User: The target is a cell division inhibitor protein from Enterobacteriaceae: MLTSQHYGTQQVIRSCVRPGMLVRHDGQTWTASANTRGKLVITSMRGSKLIRDCFVDILLDARGNALGNYEKDIKWMPTP

The starting antibody Fv is: VH: QVQLTESGPGLVAPSQSLSITCTVSGFSLTDYDVHWVRQPPGKGLEWLVVIYDDGAAYYNSALKSRLSISKDNSKSQVFLKMNSLQTDDTAMYYCARFDNDYYWGQGTTLTVSS VL: DIELTQSPATLSVTPGDSVSLSCRASQSASQALHWYQQKSHESPRLLIKYRSYLESGIPSRFSGSGSGTDFTLSINSVETEDFGMYFCQQNFVLPFTFGGGTKLEIK

Computed backbone of the complex, before any changes:
């Protein structure tokens, strides 16, 4: 099993960041935990931060795809 | 029931300006970005611009000099303006939301003709 | 900009045939590639989002695959209501871009 590695970053708009993507912010790696109503929340073991910047840097894998575990949640839309 | 509805002038002469309105319901413009996309008759779709929840905008670079976008959050309206119209600006104009869910308006036709 | 190139431009088939439509990106669109159907004088209808997730109400004969730069929409056993235009769209990076389309027509 390969450990997660990254192969640079890609600038994307904030609304395109999906929960589970890895984000480079302030020299650190964060995980996007939520992105609803235009509010992007990133988290790490040290805490959470709200991102207001229009552009965000996401981490890439070796093929240039977004790095992270975001694909499996696309079908899960919790309802009350 | 998210809904987006475009309205515009229909027919405009060359060199004039386009002003079209997207009226939204079922969501707040303070929470979501809104995009504009156009489609010339018989041709493909072209993305034009996004206006963010906070009012910032990002424009298609090929059209940036002629486009401006604004909104009125309290009226739930987004306004697209395009200057210096030419006949090849004839198209269906759509507003849309492209986030976890994809919503398109029904479109409004613009014809640029003498 | 990520340029999306669809092929073939026109695909002529008989109902009951199975077909595949191609969308190639000039650089990685990751998994953020979506497929639309468009009939004459209608808004685009989303079929598949994020390369492979079928939208509610879309028949199971539609499926999608791929990632990065090569994406495919497949229609298993084409029905008469399937004829029309098909577009791919990426929303990985701005500007969002669309493919030029594939026309699926009756042979």

How does it sit?

Reply: Residues are numbered sequentially along each chain, with HC and LC marking the antibody's heavy and light chains. The HC loops meet target I13 to S15, R37, G38, C54 and F55. The first two LC loops reach target R18, G64 to A66 and the helix bearing Y70, E71 and I74, while the third covers the strand around Q10 to I13. All structures here are predicted, and each effect comes from comparing computed interfaces, not from measurement.

User: Does HC Y32W cost any binding?

Reply: Yes, a large loss is predicted. HC Y32, in CDR-H1, rests against target R37, but with tryptophan the model finds no reliable placement. The larger ring may not fit there.

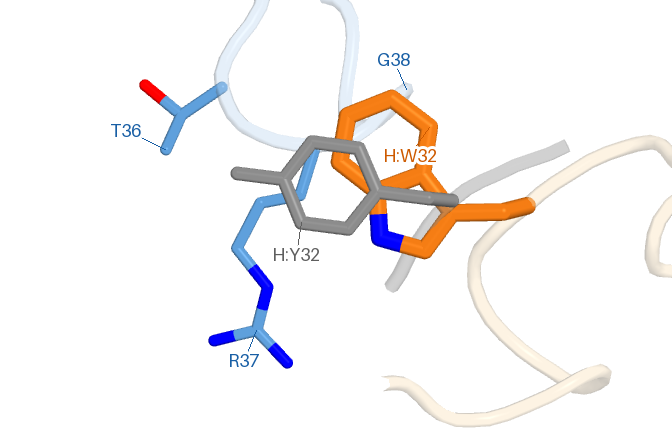
HC Y32W beside target T36, R37 and G38, with the old side chain gray, the new one orange and target residues blue. Each close-up shows one of several predicted models, with close polar atoms joined by dashes; the text counts only contacts that most of the models share.

User: Do HC Y52E and HC Y58M together help or hurt?

Reply: They hurt badly in the prediction. These CDR-H2 tyrosines cover a hydrophobic patch, HC Y52 on target I13 and C54, HC Y58 on F55. The variant has no dependable pose. Trading rings for a charge and a flexible chain plausibly spoils that cover, though the mutations cannot be judged separately.

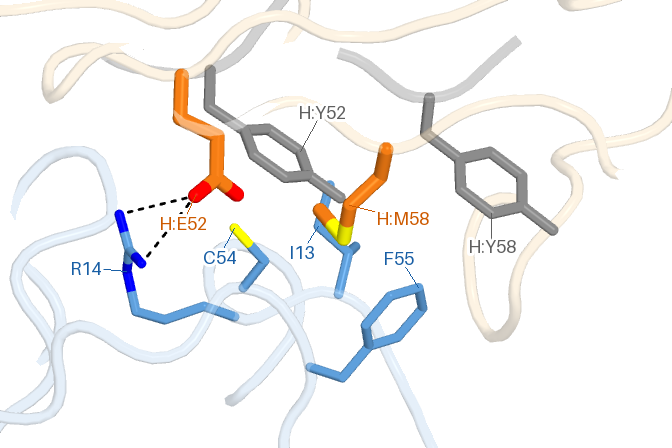
HC Y52E and Y58M near target I13, R14, C54 and F55.

User: If the binder carried LC Q31M, would binding get stronger?

Reply: No, it is expected to weaken. LC Q31, in CDR-L1, lies against target Y70 and hydrogen-bonds to E71. With methionine the placement is uncertain, perhaps because this charged neighbourhood favors a polar side chain.

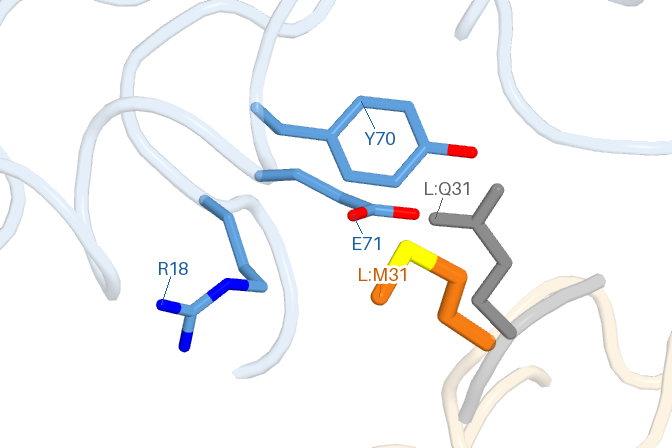
LC Q31M near target R18, Y70 and E71.

User: Estimate whether HC Y58R improves, impairs or maintains binding.

Reply: It is predicted to impair binding severely. HC Y58 normally meets target F55, and the arginine variant yields no trustworthy complex. A flexible, charged chain is probably a poor substitute for ring-to-ring contact.

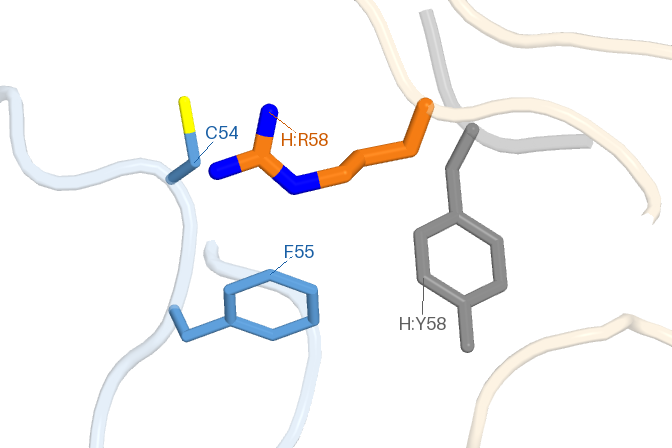
HC Y58R near target C54 and F55.

User: Is there a cost to HC N100I with LC F92I?

Reply: Yes, much of the predicted binding is lost. HC N100, in CDR-H3, only grazes target N35, whereas LC F92, in CDR-L3, contacts Q10, V12 and I58. The variant's position is unresolved. Losing the broad ring could explain this, but neither mutation is tested alone.

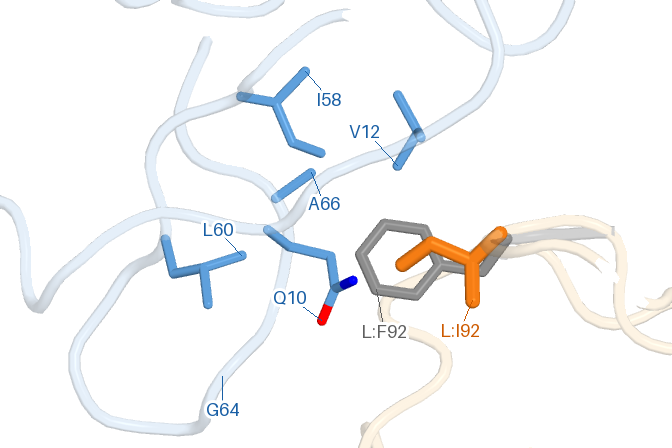
LC F92I, laid onto the earlier design's pose, near target Q10, V12, I58 and L60.

User: Does HC Y32T help or hurt?

Reply: Neither, in the model, so the baseline keeps tyrosine. Threonine only brushes target R37, where the ring rested, and LC Q31 loses its hydrogen bond to target E71. Position 32 seems to tolerate shrinking better than enlargement.

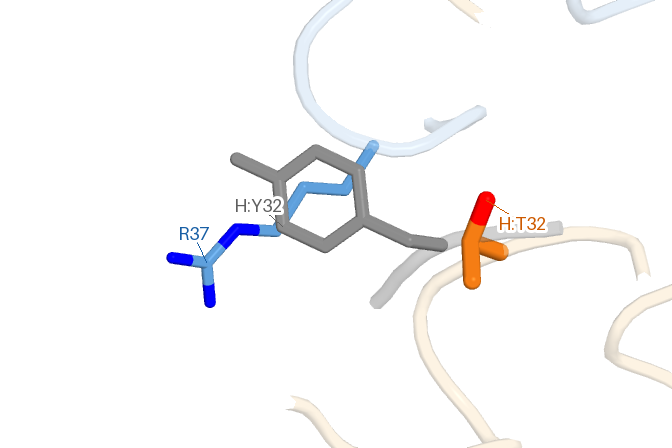
HC Y32T beside target R37.

User: Would LC S30L strengthen binding?

Reply: No, predicted binding falls sharply. LC S30, in CDR-L1, sits against target N65 and hydrogen-bonds to Y70 and the A66 backbone. Leucine leaves no convincing pose, probably because it adds bulk and removes the hydroxyl.

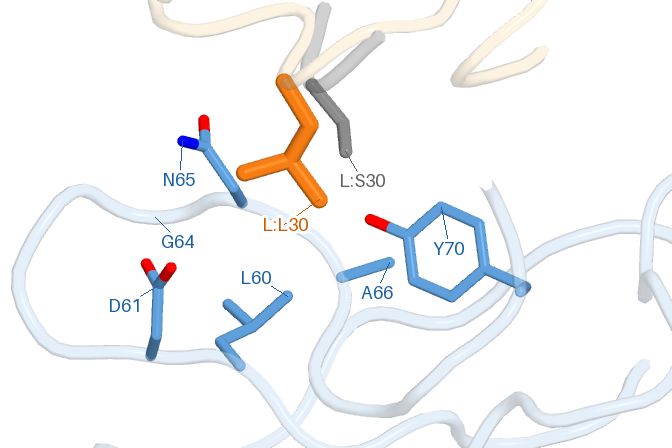
LC S30L, laid onto the earlier design's pose, near target G64, N65, A66 and Y70.

User: What is your estimate for LC R51Y?

Reply: It likely impairs binding, by the prediction. LC R51, in CDR-L2, forms a salt bridge with target E71. The tyrosine variant cannot be placed reliably, and the missing positive charge is a plausible cause.

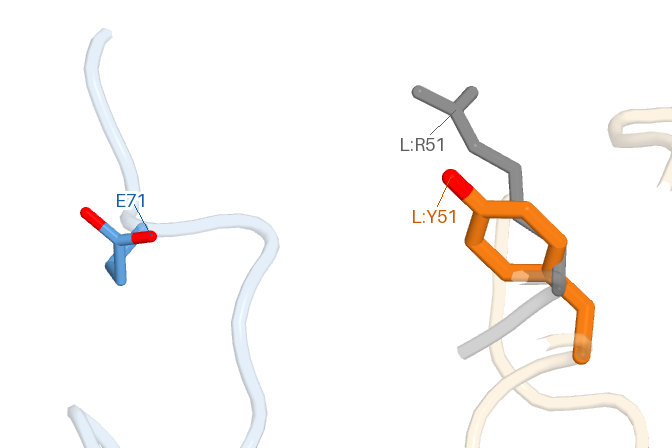
LC R51Y beside target E71.

User: Does LC Y50S cost anything?

Reply: Yes, the computed loss is large. LC Y50, also in CDR-L2, lies against target R18 and I74, and with serine no clear arrangement emerges. Serine is presumably too short to span those side chains.

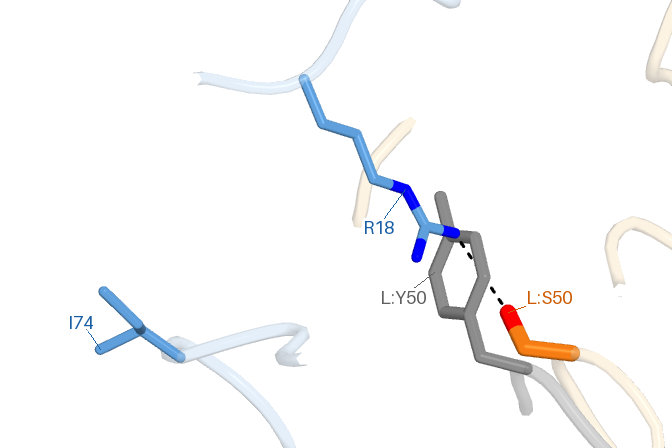
LC Y50S near target R18 and I74.

User: Does HC D53Q help or hurt?

Reply: It helps predicted binding and becomes the baseline. In CDR-H2, aspartate's salt bridge with target R14 gives way to glutamine resting on G38. LC Y50 also gains contact with target M77, while LC Q31 loses its hydrogen bond to E71. The longer, neutral side chain may fit better, but these exchanges do not clearly explain the gain.

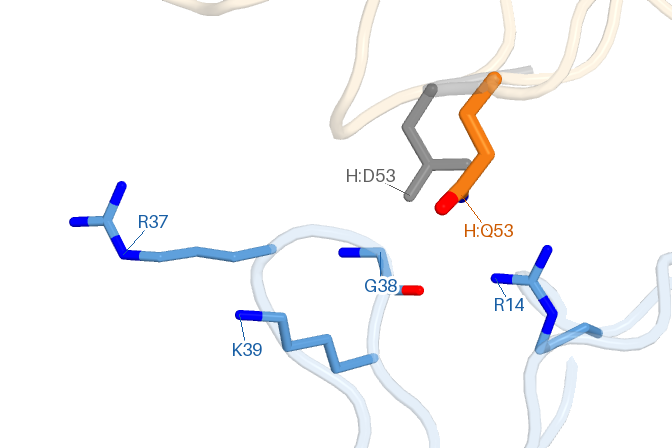
HC D53Q near target R14, R37, G38 and K39.

User: If that baseline carried LC Q31N, would binding get stronger?

Reply: Yes, it is predicted to, and the mutation is carried forward. Glutamine here contacts target Y70, while asparagine touches both Y70 and E71. HC Q53 also gains a hydrogen bond to target R14. A shorter side chain that stays polar may let the whole interface settle better.

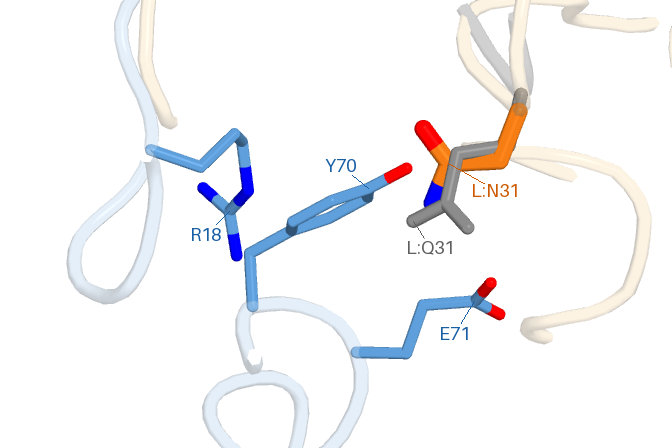
LC Q31N near target R18, Y70 and E71.

User: Estimate the effect of HC Y52F with HC D54Q.

Reply: They are expected to improve binding, and both join the baseline. HC F52 keeps the tyrosine's contacts with target I13, C54 and F55. HC D54 only skims target C54, whereas glutamine hydrogen-bonds to the target R52 backbone. HC V50 loses contact with target I13. A less polar ring and a longer reach could both contribute, so neither earns sole credit.

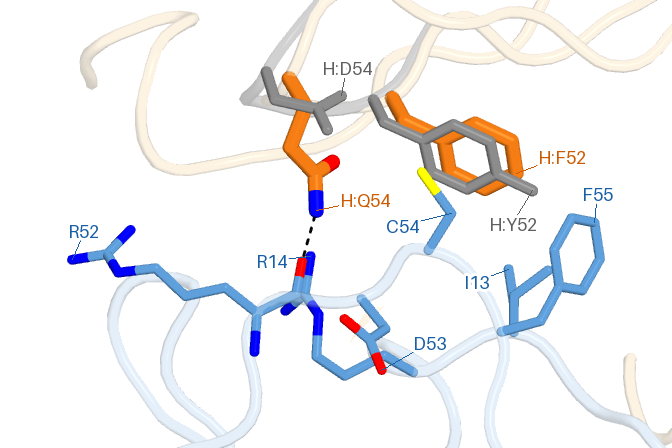
HC Y52F and D54Q near target I13, R52, C54 and F55.

User: Does LC N31D cost any binding?

Reply: No, predicted binding holds, and the baseline keeps asparagine. Contact with target Y70 is exchanged for a salt bridge to R18, and LC Y53 gains target K72 and D73. However, LC R51 loses its bridge to target E71, and LC N91 its contact with C16. The gains and losses appear to cancel.

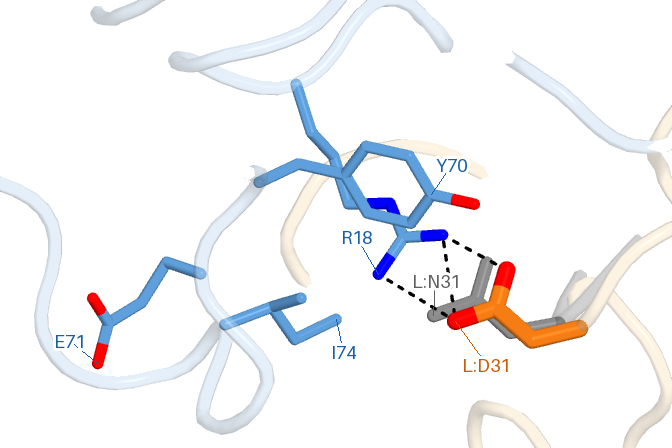
LC N31D near target R18, Y70, E71 and I74.

User: Do LC V93K and LC F96V help or hurt?

Reply: Together they hurt in the model. In CDR-L3, lysine retains valine's contact with target Q10, but LC V96 has no consistent partner where phenylalanine met target I13. The lost hydrophobic contact is a reasonable suspect, though the added charge may also matter.

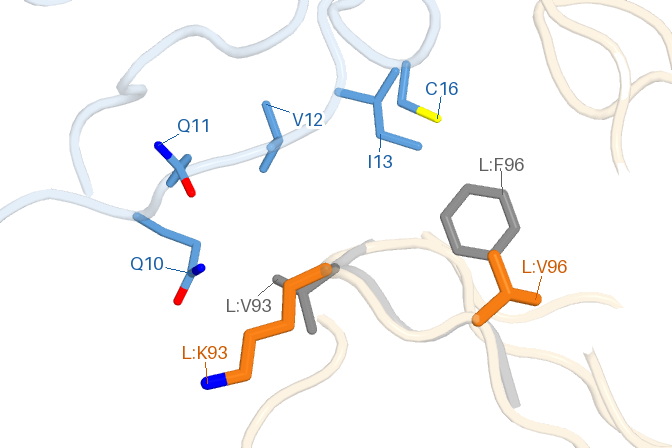
LC V93K and F96V near target Q10, I13 and C16.

User: Would HC D101N with LC Y53H make binding stronger?

Reply: No, it is predicted to stay about the same, and neither is kept. HC 101, in CDR-H3, has no lasting target contact either way. LC Y53, in CDR-L2, touches target I74 and hydrogen-bonds to the E71 backbone, while histidine merely grazes R18. The contacts do not explain why this costs so little.

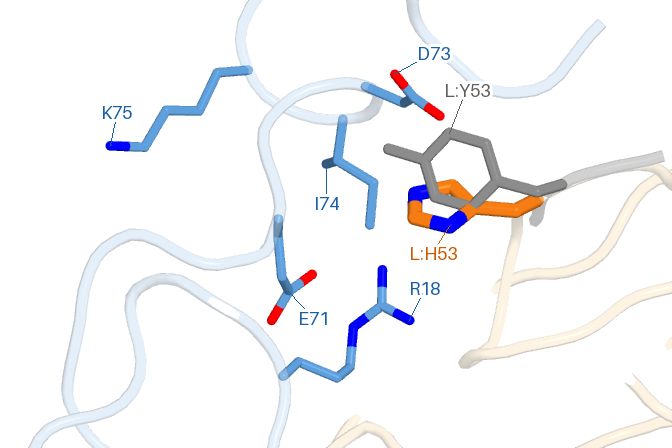
LC Y53H near target R18, E71 and I74.

User: Estimate whether LC L94Y improves, impairs or maintains binding.

Reply: The prediction is a severe impairment. Tyrosine keeps this CDR-L3 leucine's contacts with target I13 and F55 and adds Q11. Elsewhere, HC D33 loses its hydrogen bond to target S15, LC Y53 its bond to the E71 backbone, and HC Q53 its contact with G38. The bulkier ring may push the partners out of alignment.

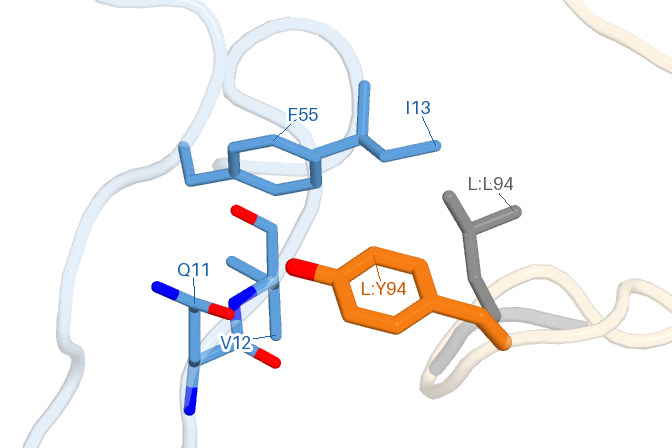
LC L94Y near target Q11, V12, I13 and F55.

User: Do LC S30T and LC L94W cost anything?

Reply: Yes, modelled binding drops steeply. The baseline has LC S30 bonded to target A66 and Y70, and LC L94 against I13 and F55, but the variant has no credible pose. Both mutations add bulk where a larger residue has already fared poorly, so either could be responsible.

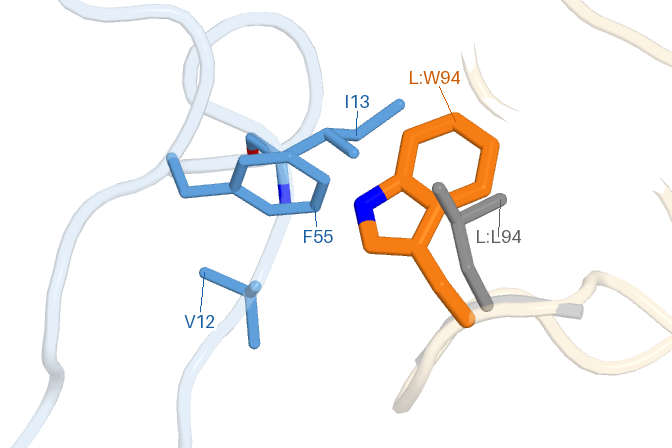
LC L94W, laid onto the earlier design's pose, near target V12, I13 and F55.

User: Does HC D99N help or hurt?

Reply: Neither, as predicted, so the baseline stands. Both residues make only glancing contact with target S15 from CDR-H3, which suggests the charge matters little. HC N100 and LC Y53 lose hydrogen bonds to the backbones of target N35 and E71, without evident cost.

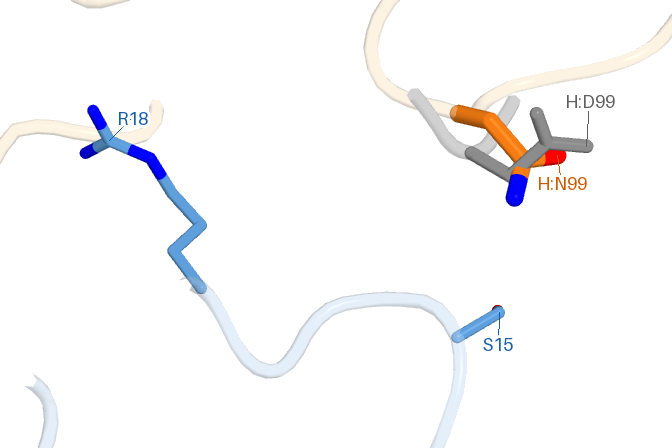
HC D99N near target S15 and R18.

User: Which design is best overall?

Reply: The one carrying HC Y52F, D53Q and D54Q with LC Q31N. Its predicted binding is far better than the start's, and its interface is modelled with confidence: VH: QVQLTESGPGLVAPSQSLSITCTVSGFSLTDYDVHWVRQPPGKGLEWLVVIFQQGAAYYNSALKSRLSISKDNSKSQVFLKMNSLQTDDTAMYYCARFDNDYYWGQGTTLTVSS VL: DIELTQSPATLSVTPGDSVSLSCRASQSASNALHWYQQKSHESPRLLIKYRSYLESGIPSRFSGSGSGTDFTLSINSVETEDFGMYFCQQNFVLPFTFGGGTKLEIK

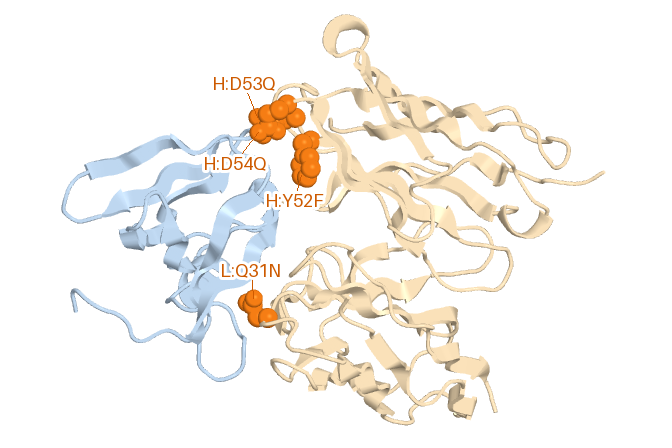
The whole final complex, with the target pale blue, the binder pale orange and side chains that differ from the start as orange spheres.

User: What does this target want from a binder?

Reply: The predictions favor hydrophobic cover over target I13, C54 and F55, with rings at HC 52 and HC 58 and leucine at LC 94. They also favor tyrosine at LC 50 against target R18 and I74. The phenylalanines at LC 92 and LC 96 look worth keeping, though each is changed only in a pair.

Around that cover, they favor well-sized polar residues: serine at LC 30 for target A66 and Y70, asparagine or aspartate at LC 31, and arginine at LC 51 facing target E71. Glutamine suits HC 53, beside target R14 and G38, and possibly HC 54, by the target R52 backbone.

The predictions weigh against extra bulk at HC 32, LC 30 and LC 94, methionine at LC 31, and replacing the rings at HC 58 or LC 50 with charged or tiny side chains, respectively. An added contact or salt bridge is favored only when the rest of the interface stays well fitted.